Minibinder recognition of an N-acetyltransferase domain-containing protein

Target sequence: MNSEAKQLFYHLCQQYDALSQDLESRAFPEFSETITHPLGHCFVRCPVGSQRFSIVAVNFSPSVRGQGVLTAFIDYIKSHPYHYQGVEVAIIENKSLAKRLLSLGWKYKSLFSKIFFANKPTLVKDFQSA

Starting binder sequence: QPEFSAEKYRKQFELDGKKIQIEIHKTIDLGEKKIRYMVVIYVYDPKNPEKSKEPLYMGIYDEYF

The predicted pose of the binder on its target:
């Protein structure tokens, strides 16, 4: 990762930790937030219960793309799971990303999503290795 | 002038004993000259909390300038 990609990665991780630790500020069982940085943003959904942390509509500056930032962020989440059951990447517009996640063992969230929303899939991966 | 910026609107209210949360997240991408609106609607029904585990609606609308 170049220096800019590392800065974005550290920011994503810092914001993930802040959101995941601040459960008392959530008057509703799930919140959505936009994590914003000069080099990119992503929309996230943060459930209070033992559901999945959801990453939606990631948009990074070209200068940090192809650096493994999203993959590293997902690996960070797996290492610091808090109460989450897994990770979801939702409404995927980048077909090469969706293909790569599927090749890594990610699954479609539901059969309905697979059939009817194939052009913008939602993929999930649970942490638990039974 | 940052390449990416964001605004958020969130409103919560009660309807028919259910809690409803509507969120609109506006992001601006100057590099692509794009405004993105993310709309999320959550419904929490205390009588049926299992139906509250997913948003009722989540959608994206892009506008180019």
């Amino acid at each position: 990762m170049n220096s800019e990609a590392k800065q974005l990665f550290y920011h994503l991780c810092q914001q993930y930790d802040a959101l995941s630790q601040d459960l008392e500020s959530r008057a509703f069982p799930e919140f959505s937030e936009t994590i914003t940085h000069p080099l990119g943003h992503c929309f996230v959904r943060c459930p209070v219960g033992s559901q999945r942390f959801s990453i939606v509509a990631v948009n990074f500056s070209p200068s940090v793309r192809g650096q493994g930032v999203l993959t590293a962020f997902i690996d960070y989440i797996k290492s610091h799971p808090y109460h989450y059951q897994g990770v979801e990447v939702a409404i995927i517009e980048n077909k090469s990303l969706a293909k790569r996640l599927l090749s890594l063992g990610w699954k479609y969230k539901s059969l309905f999503s697979k059939i009817f929303f194939a052009n913008k899939p939602t993929l999930v991966k649970d942490f638990q290795s039974a | 002038q940052p390449e990416f910026s964001a605004e958020k609107y969130r409103k919560q209210f009660e309807l028919d004993g259910k809690k409803i949360q509507i969120e609109i997240h506006k992001t601006i991408d100057l590099g692509e000259k794009k405004i993105r609106y993310m709309v999320v609607i959550y419904v929490y029904d205390p009588k049926n909390p299992e139906k509250s585990k997913e948003p009722l609606y989540m959608g994206i609308y892009d506008e180019y300038f």

The target is an N-acetyltransferase domain-containing protein, or possibly one domain of it, and the binder is a 65-residue miniprotein that meets it with four strands. The target's site runs from a loop bearing Phe28 and Pro29, along the polar strand residues Ser32, Glu33 and Thr34, to His41 and the nonpolar Phe43, Val56 and Ile91. All structures and binding outcomes here are predicted, not measured. Each candidate is made from the working design, the best binder so far, and compared with it.

1. The first candidate changes isoleucine 20 to arginine and tyrosine 42 to leucine. Ile20 only grazes target Phe28, while Tyr42, on the third strand, lies against target Phe28 and Glu30 and hydrogen-bonds to Ser32. Predicted affinity is sharply down, and the starting design stays. No reliable model of the complex emerges, so contacts cannot explain the loss or assign it to either substitution.

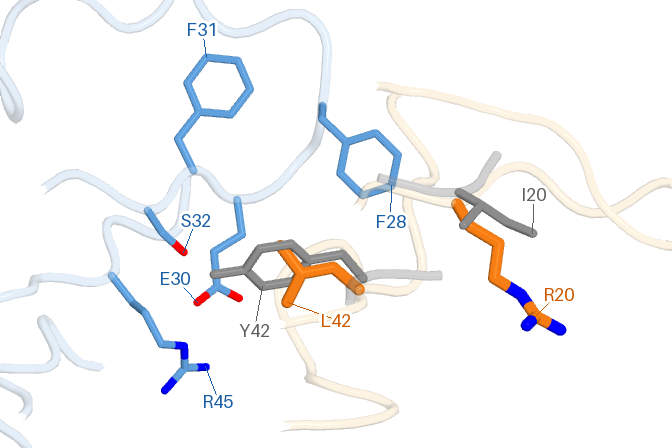
Isoleucine 20 to arginine and tyrosine 42 to leucine, overlaid on the earlier pose near target Phe28, Glu30 and Ser32, with old side chains gray, new ones orange and target residues blue. The close-ups each come from a single predicted structure, whose polar contacts are dashed; the discussion ignores those that don't recur across predictions.

2. Phenylalanine 4 to tryptophan accompanies tyrosine 42 to phenylalanine and lysine 53 to arginine. On the target, Phe4 covers Leu39 to His41 and Asn59 to Ser61, Tyr42 bonds to Ser32, and the backbone of Lys53 bonds to Gln51. With these substitutions, binding would probably be compromised. Trp4 shifts toward target Thr36 and Pro38, and the bonds to Ser32 and Gln51 disappear. Any of these changes could contribute.

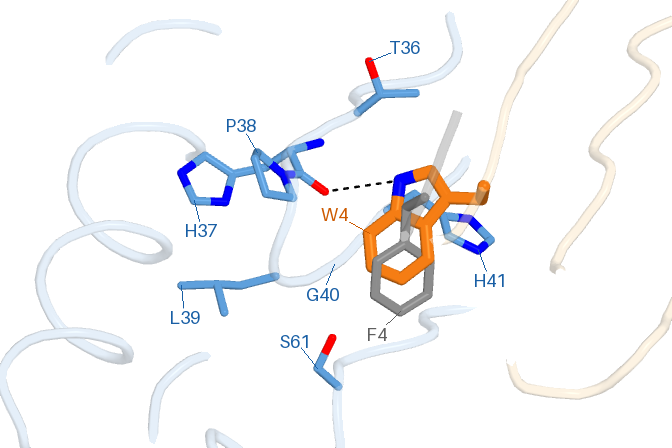
Phenylalanine 4 to tryptophan, beside target Thr36, Pro38 and His41.

3. Phenylalanine 4 to histidine alone alters the first-strand ring lying against target His41 and Ser61. Engagement with the target likely intensifies, and this becomes the working design. His4 still rests on target Leu39, Gly40 and Asn59, and hydrogen-bonds to His41 and Ser61. A compact ring with polar nitrogens appears to suit this partly polar patch.

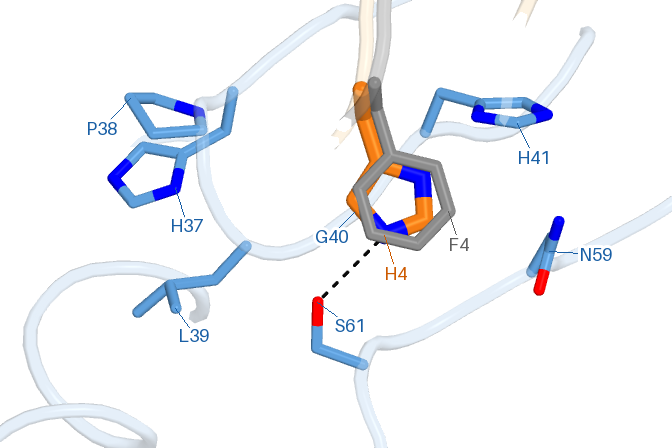
Phenylalanine 4 to histidine, beside target His41, Asn59 and Ser61.

4. Histidine 25 to asparagine replaces a second-strand ring that contacts target Ser32, Glu33 and Phe43 and hydrogen-bonds to Thr34. Predicted affinity decreases. Asn25 retains target Thr34 and Phe43 but no longer rests against Ser32 or Glu33. With its present neighbours, the smaller side chain may leave the patch underfilled.

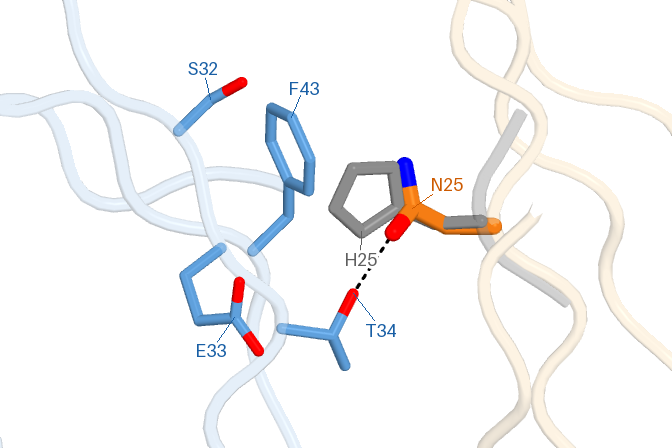
Histidine 25 to asparagine, facing target Ser32, Glu33, Thr34 and Phe43.

5. This candidate combines arginine 36 to asparagine, lysine 53 to methionine and isoleucine 60 to valine. The old residues respectively form a salt bridge with target Glu93, bond to Gln51 and touch Ile91. In predicted binding it underperforms the working design. The bridge and bond vanish, although Met53 still touches target Gln51, and Val60 scarcely reaches Ile91. The cost may be shared among these losses.

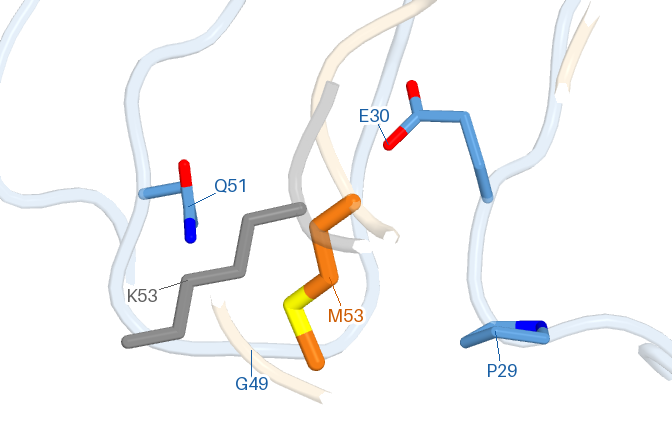
Lysine 53 to methionine, near target Gly49 and Gln51.

6. Proline 2 to alanine changes a loop residue resting on target Pro38. Predicted affinity is flat, and the substitution is not kept. Ala2 makes the same contact, which suggests that the binder's proline ring adds little here.

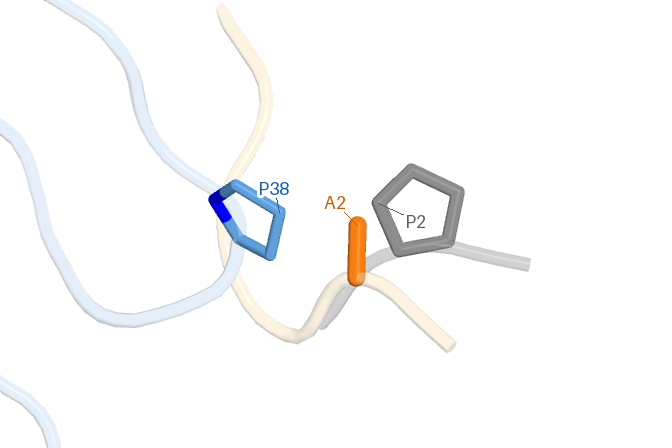
Proline 2 to alanine, beside target Pro38.

7. Glutamate 54 to tryptophan replaces a loop carboxylate paired with target Arg45 and Lys109. If this substitution were made, binding would probably suffer. Trp54 leans on target Lys109 but can form neither salt bridge. Aromatic bulk seems a poor exchange for complementary charge beside these basic residues.

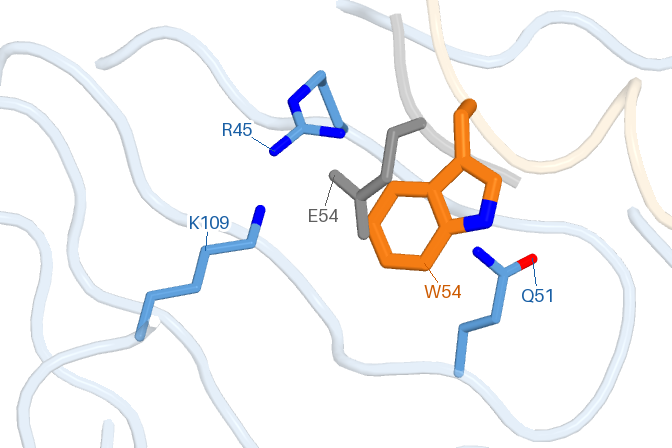
Glutamate 54 to tryptophan, near target Arg45 and Lys109.

8. Histidine 4 to tyrosine comes with histidine 25 to arginine. The first histidine bonds to target His41 and Ser61, the second to Thr34. Engagement likely fades steeply. All those bonds are lost: Tyr4 lies against target Pro38, Gly40 and His41, while Arg25 bonds to Ser32 instead. The larger side chains may fit the local polar geometry poorly, though their effects cannot be separated.

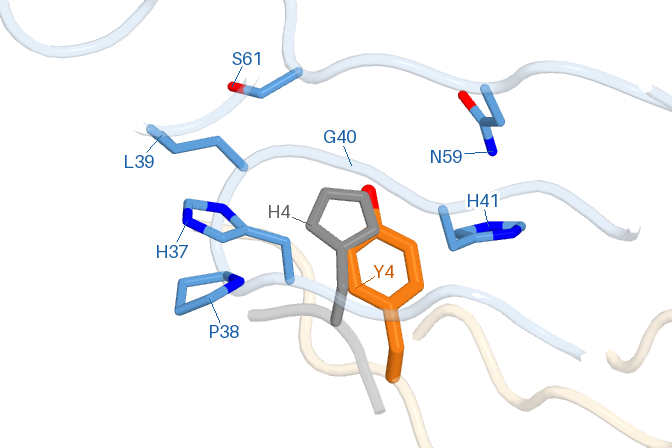
Histidine 4 to tyrosine, beside target Pro38, Gly40 and His41.

9. The substitutions are lysine 8 to tyrosine, glutamine 21 to isoleucine and tyrosine 42 to tryptophan. Lys8 pairs with target Glu33, Gln21 touches target Phe28, and Tyr42 spans target Phe28, Glu30 and Ser32. Computed affinity decreases. All three replacements make only glancing contact, and binder Arg10 loses its bond to the target's Ser32 backbone. The added hydrophobic surface apparently fails to replace the lost polar contacts.

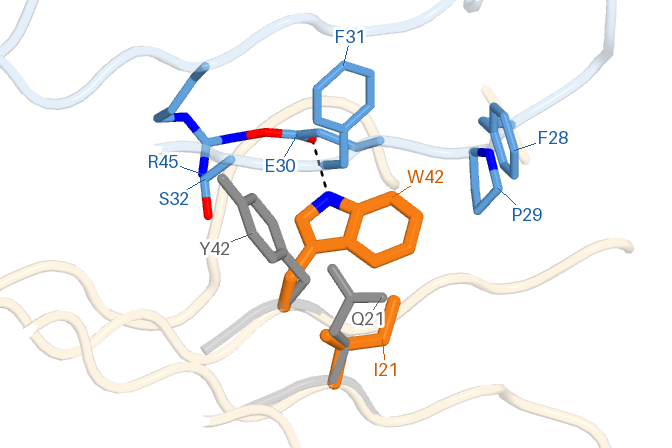
Tyrosine 42 to tryptophan and glutamine 21 to isoleucine, near target Phe28, Pro29 and Glu30.

10. Glutamate 23 to serine and tyrosine 42 to phenylalanine alter two hydrogen-bond partners of target Ser32. Predicted binding parallels that of the working design, which stays. Ser23 preserves a bond to target Ser32 and binder His25 gains one, while Phe42 settles against target Pro29 and Glu30. The tyrosine hydroxyl seems dispensable in this setting.

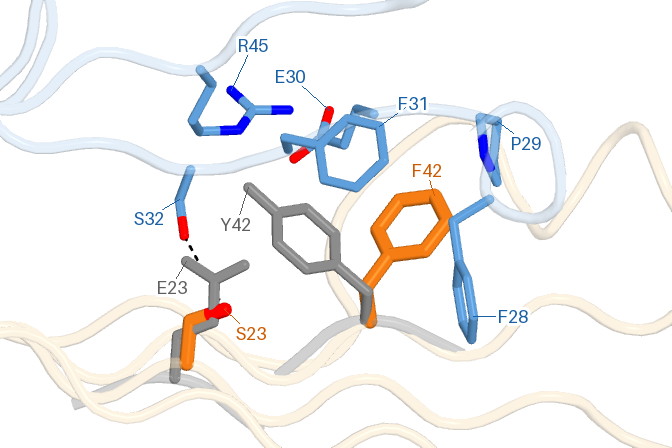
Tyrosine 42 to phenylalanine and glutamate 23 to serine, near target Pro29, Glu30 and Ser32.

11. Glutamate 3 to threonine joins histidine 4 to phenylalanine and threonine 27 to isoleucine. Glu3 bonds to target Ser61, Thr27 to target His41, and His4 to both. Predicted affinity is level, and the working design stands. Those bonds go and Phe4 moves toward target Thr36 and Pro38, but Ile27 spreads across target Thr34, His41 and Phe43. Broader nonpolar contact may offset the polar losses.

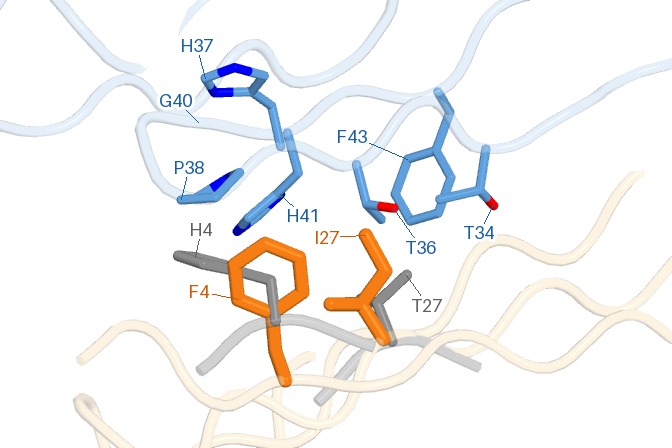
Histidine 4 to phenylalanine and threonine 27 to isoleucine, with the old binder overlaid on the new pose near target Pro38, His41 and Phe43.

12. Histidine 25 to asparagine returns with threonine 27 to valine and methionine 58 to leucine. His25 covers target Ser32 to Thr34 and Phe43, Thr27 bonds to target His41, and Met58 touches target Arg45 and Val56. With these substitutions, binding would probably improve, and all three are carried forward. Asn25 bonds to target Ser32 and Thr34, Val27 contacts target Thr34, His41 and Phe43, and Leu58 keeps target Arg45. Since asparagine alone is unfavorable, its value seems to depend on context, plausibly on Val27 beside it on the same face of the strand.

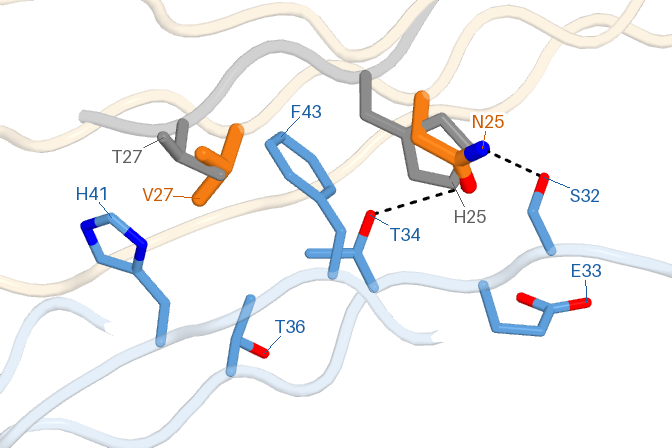
Histidine 25 to asparagine and threonine 27 to valine, facing target Ser32, Thr34, His41 and Phe43.

13. Glutamate 32 to isoleucine is paired with methionine 38 to glycine. Binder Glu32 bonds from a loop to target Asn59, while Met38, on the third strand, lies across target Phe43, Arg45 and Val56. Engagement likely fades greatly. Ile32 finds no lasting partner, and Gly38 hardly reaches target Phe43. Glycine probably leaves a cavity and may loosen the strand, though the lost loop bond could also matter.

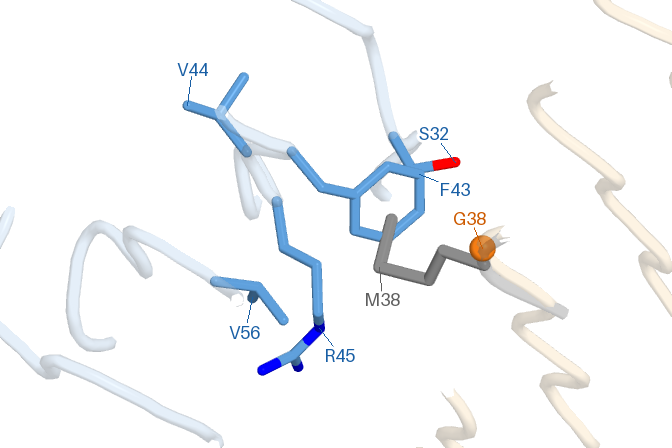
Methionine 38 to glycine, facing target Phe43, Arg45 and Val56.

14. Glutamine 21 to arginine accompanies asparagine 25 to histidine. Gln21 touches target Phe28 and bonds to the Glu30 backbone, while Asn25 bonds to target Ser32 and Thr34. Modelled affinity decreases. Arg21 reproduces the glutamine's contacts, whereas His25 lacks the bond to target Ser32. This hints that asparagine is the better fit beside binder Val27, without isolating the cause.

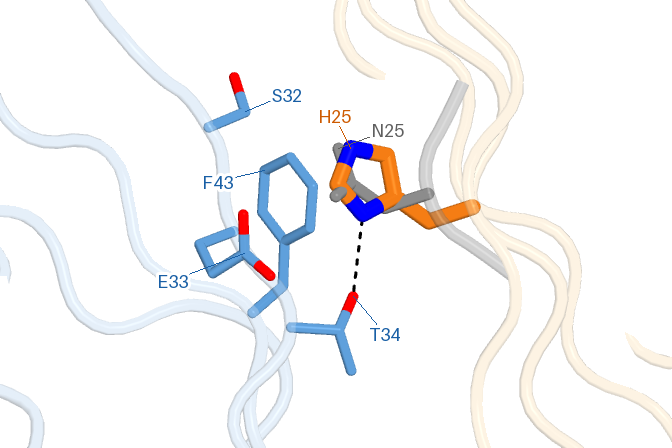
Asparagine 25 to histidine, facing target Ser32, Thr34 and Phe43.

15. Glutamine 21 to arginine now comes with tyrosine 42 to leucine. Gln21 meets target Phe28 and Glu30, and Tyr42 by this stage rests on target Pro29 and Glu30 with no bond to Ser32. The candidate outperforms the working design in predicted binding and replaces it. Arg21 bonds to the target backbone at Ala27, Phe28 and Glu30, while Leu42 retains the tyrosine's contacts. The smaller leucine may let arginine reach the backbone carbonyls. Its presence here also suggests that the first candidate's loss involves binder Arg20 or the earlier surroundings.

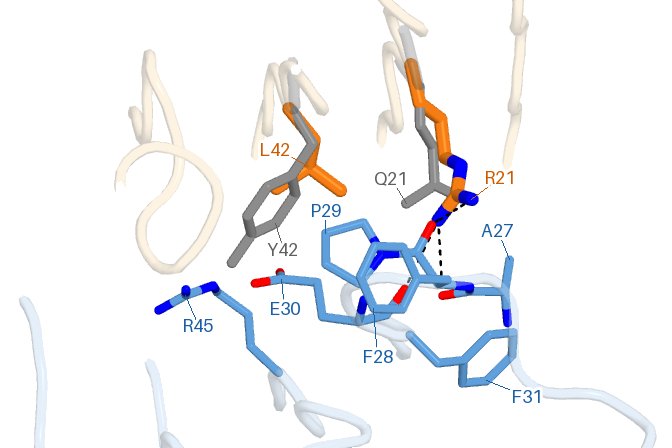
Glutamine 21 to arginine and tyrosine 42 to leucine, beside target Ala27, Phe28, Pro29 and Glu30.

16. Leucine 42 to lysine and leucine 58 to glutamate change residues that touch target Pro29 and Glu30, and target Arg45, respectively. Predicted affinity is far down, and neither substitution is kept. The complex cannot be modelled with confidence, so no contacts explain the result. Although each new charge has an opposite charge nearby on the target, stripping away its water may cost more than pairing returns.

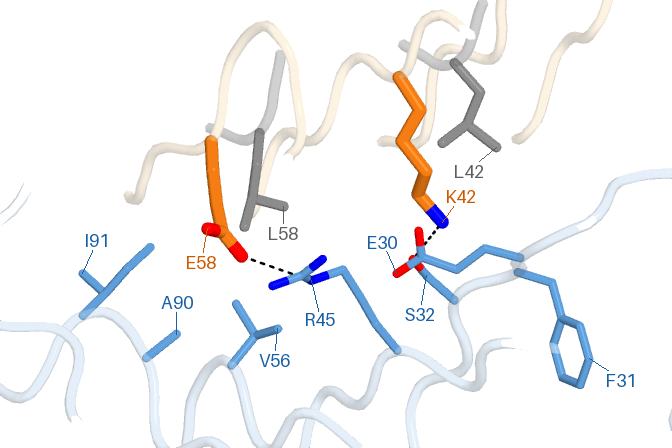
Leucine 42 to lysine and leucine 58 to glutamate, with target Glu30, Arg45 and Val56.

The best design overall is candidate 15, predicted to bind far better than the start and modelled with a confident interface. It carries His4, Arg21, Asn25, Val27, Leu42 and Leu58.

Final binder sequence: QPEHSAEKYRKQFELDGKKIRIEINKVIDLGEKKIRYMVVILVYDPKNPEKSKEPLYLGIYDEYF

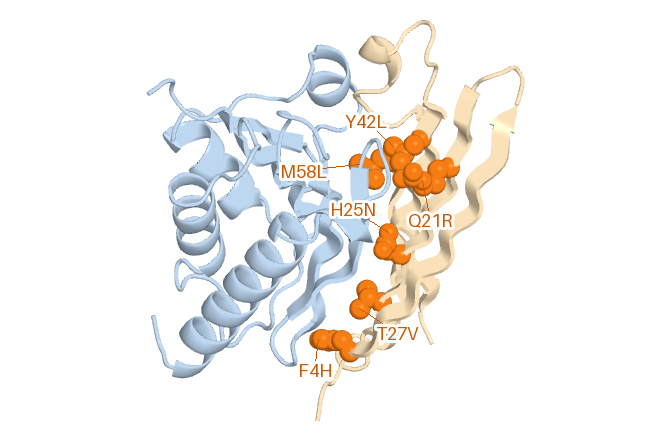
The whole final complex, with the target pale blue, the binder pale orange and side chains that differ from the start as orange spheres.

The predictions favor a binder that offers hydrogen bonds along the target's Ala27 to Thr34 stretch and nonpolar cover over its Phe43 and Val56. On the binder, the polar role falls to arginine at 21, favored together with leucine at 42, a hydrogen-bonding residue at 23, and asparagine at 25, favored in company with valine at 27 and leucine at 58. Binder Val27, Met38 and Ile60 supply the nonpolar cover. Histidine is preferred at binder position 4, while Lys8, Arg36 and Glu54 complement target Glu33, Glu93 and Lys109.

The predictions disfavor candidates that give up those salt bridges, put larger rings at binder position 4, strip the side chain from 38, or place charges at both 42 and 58. Most of these lessons come from combined substitutions, so they apply best to groups of residues: a side chain that lowers predicted binding alone can belong to a better design once its neighbours change.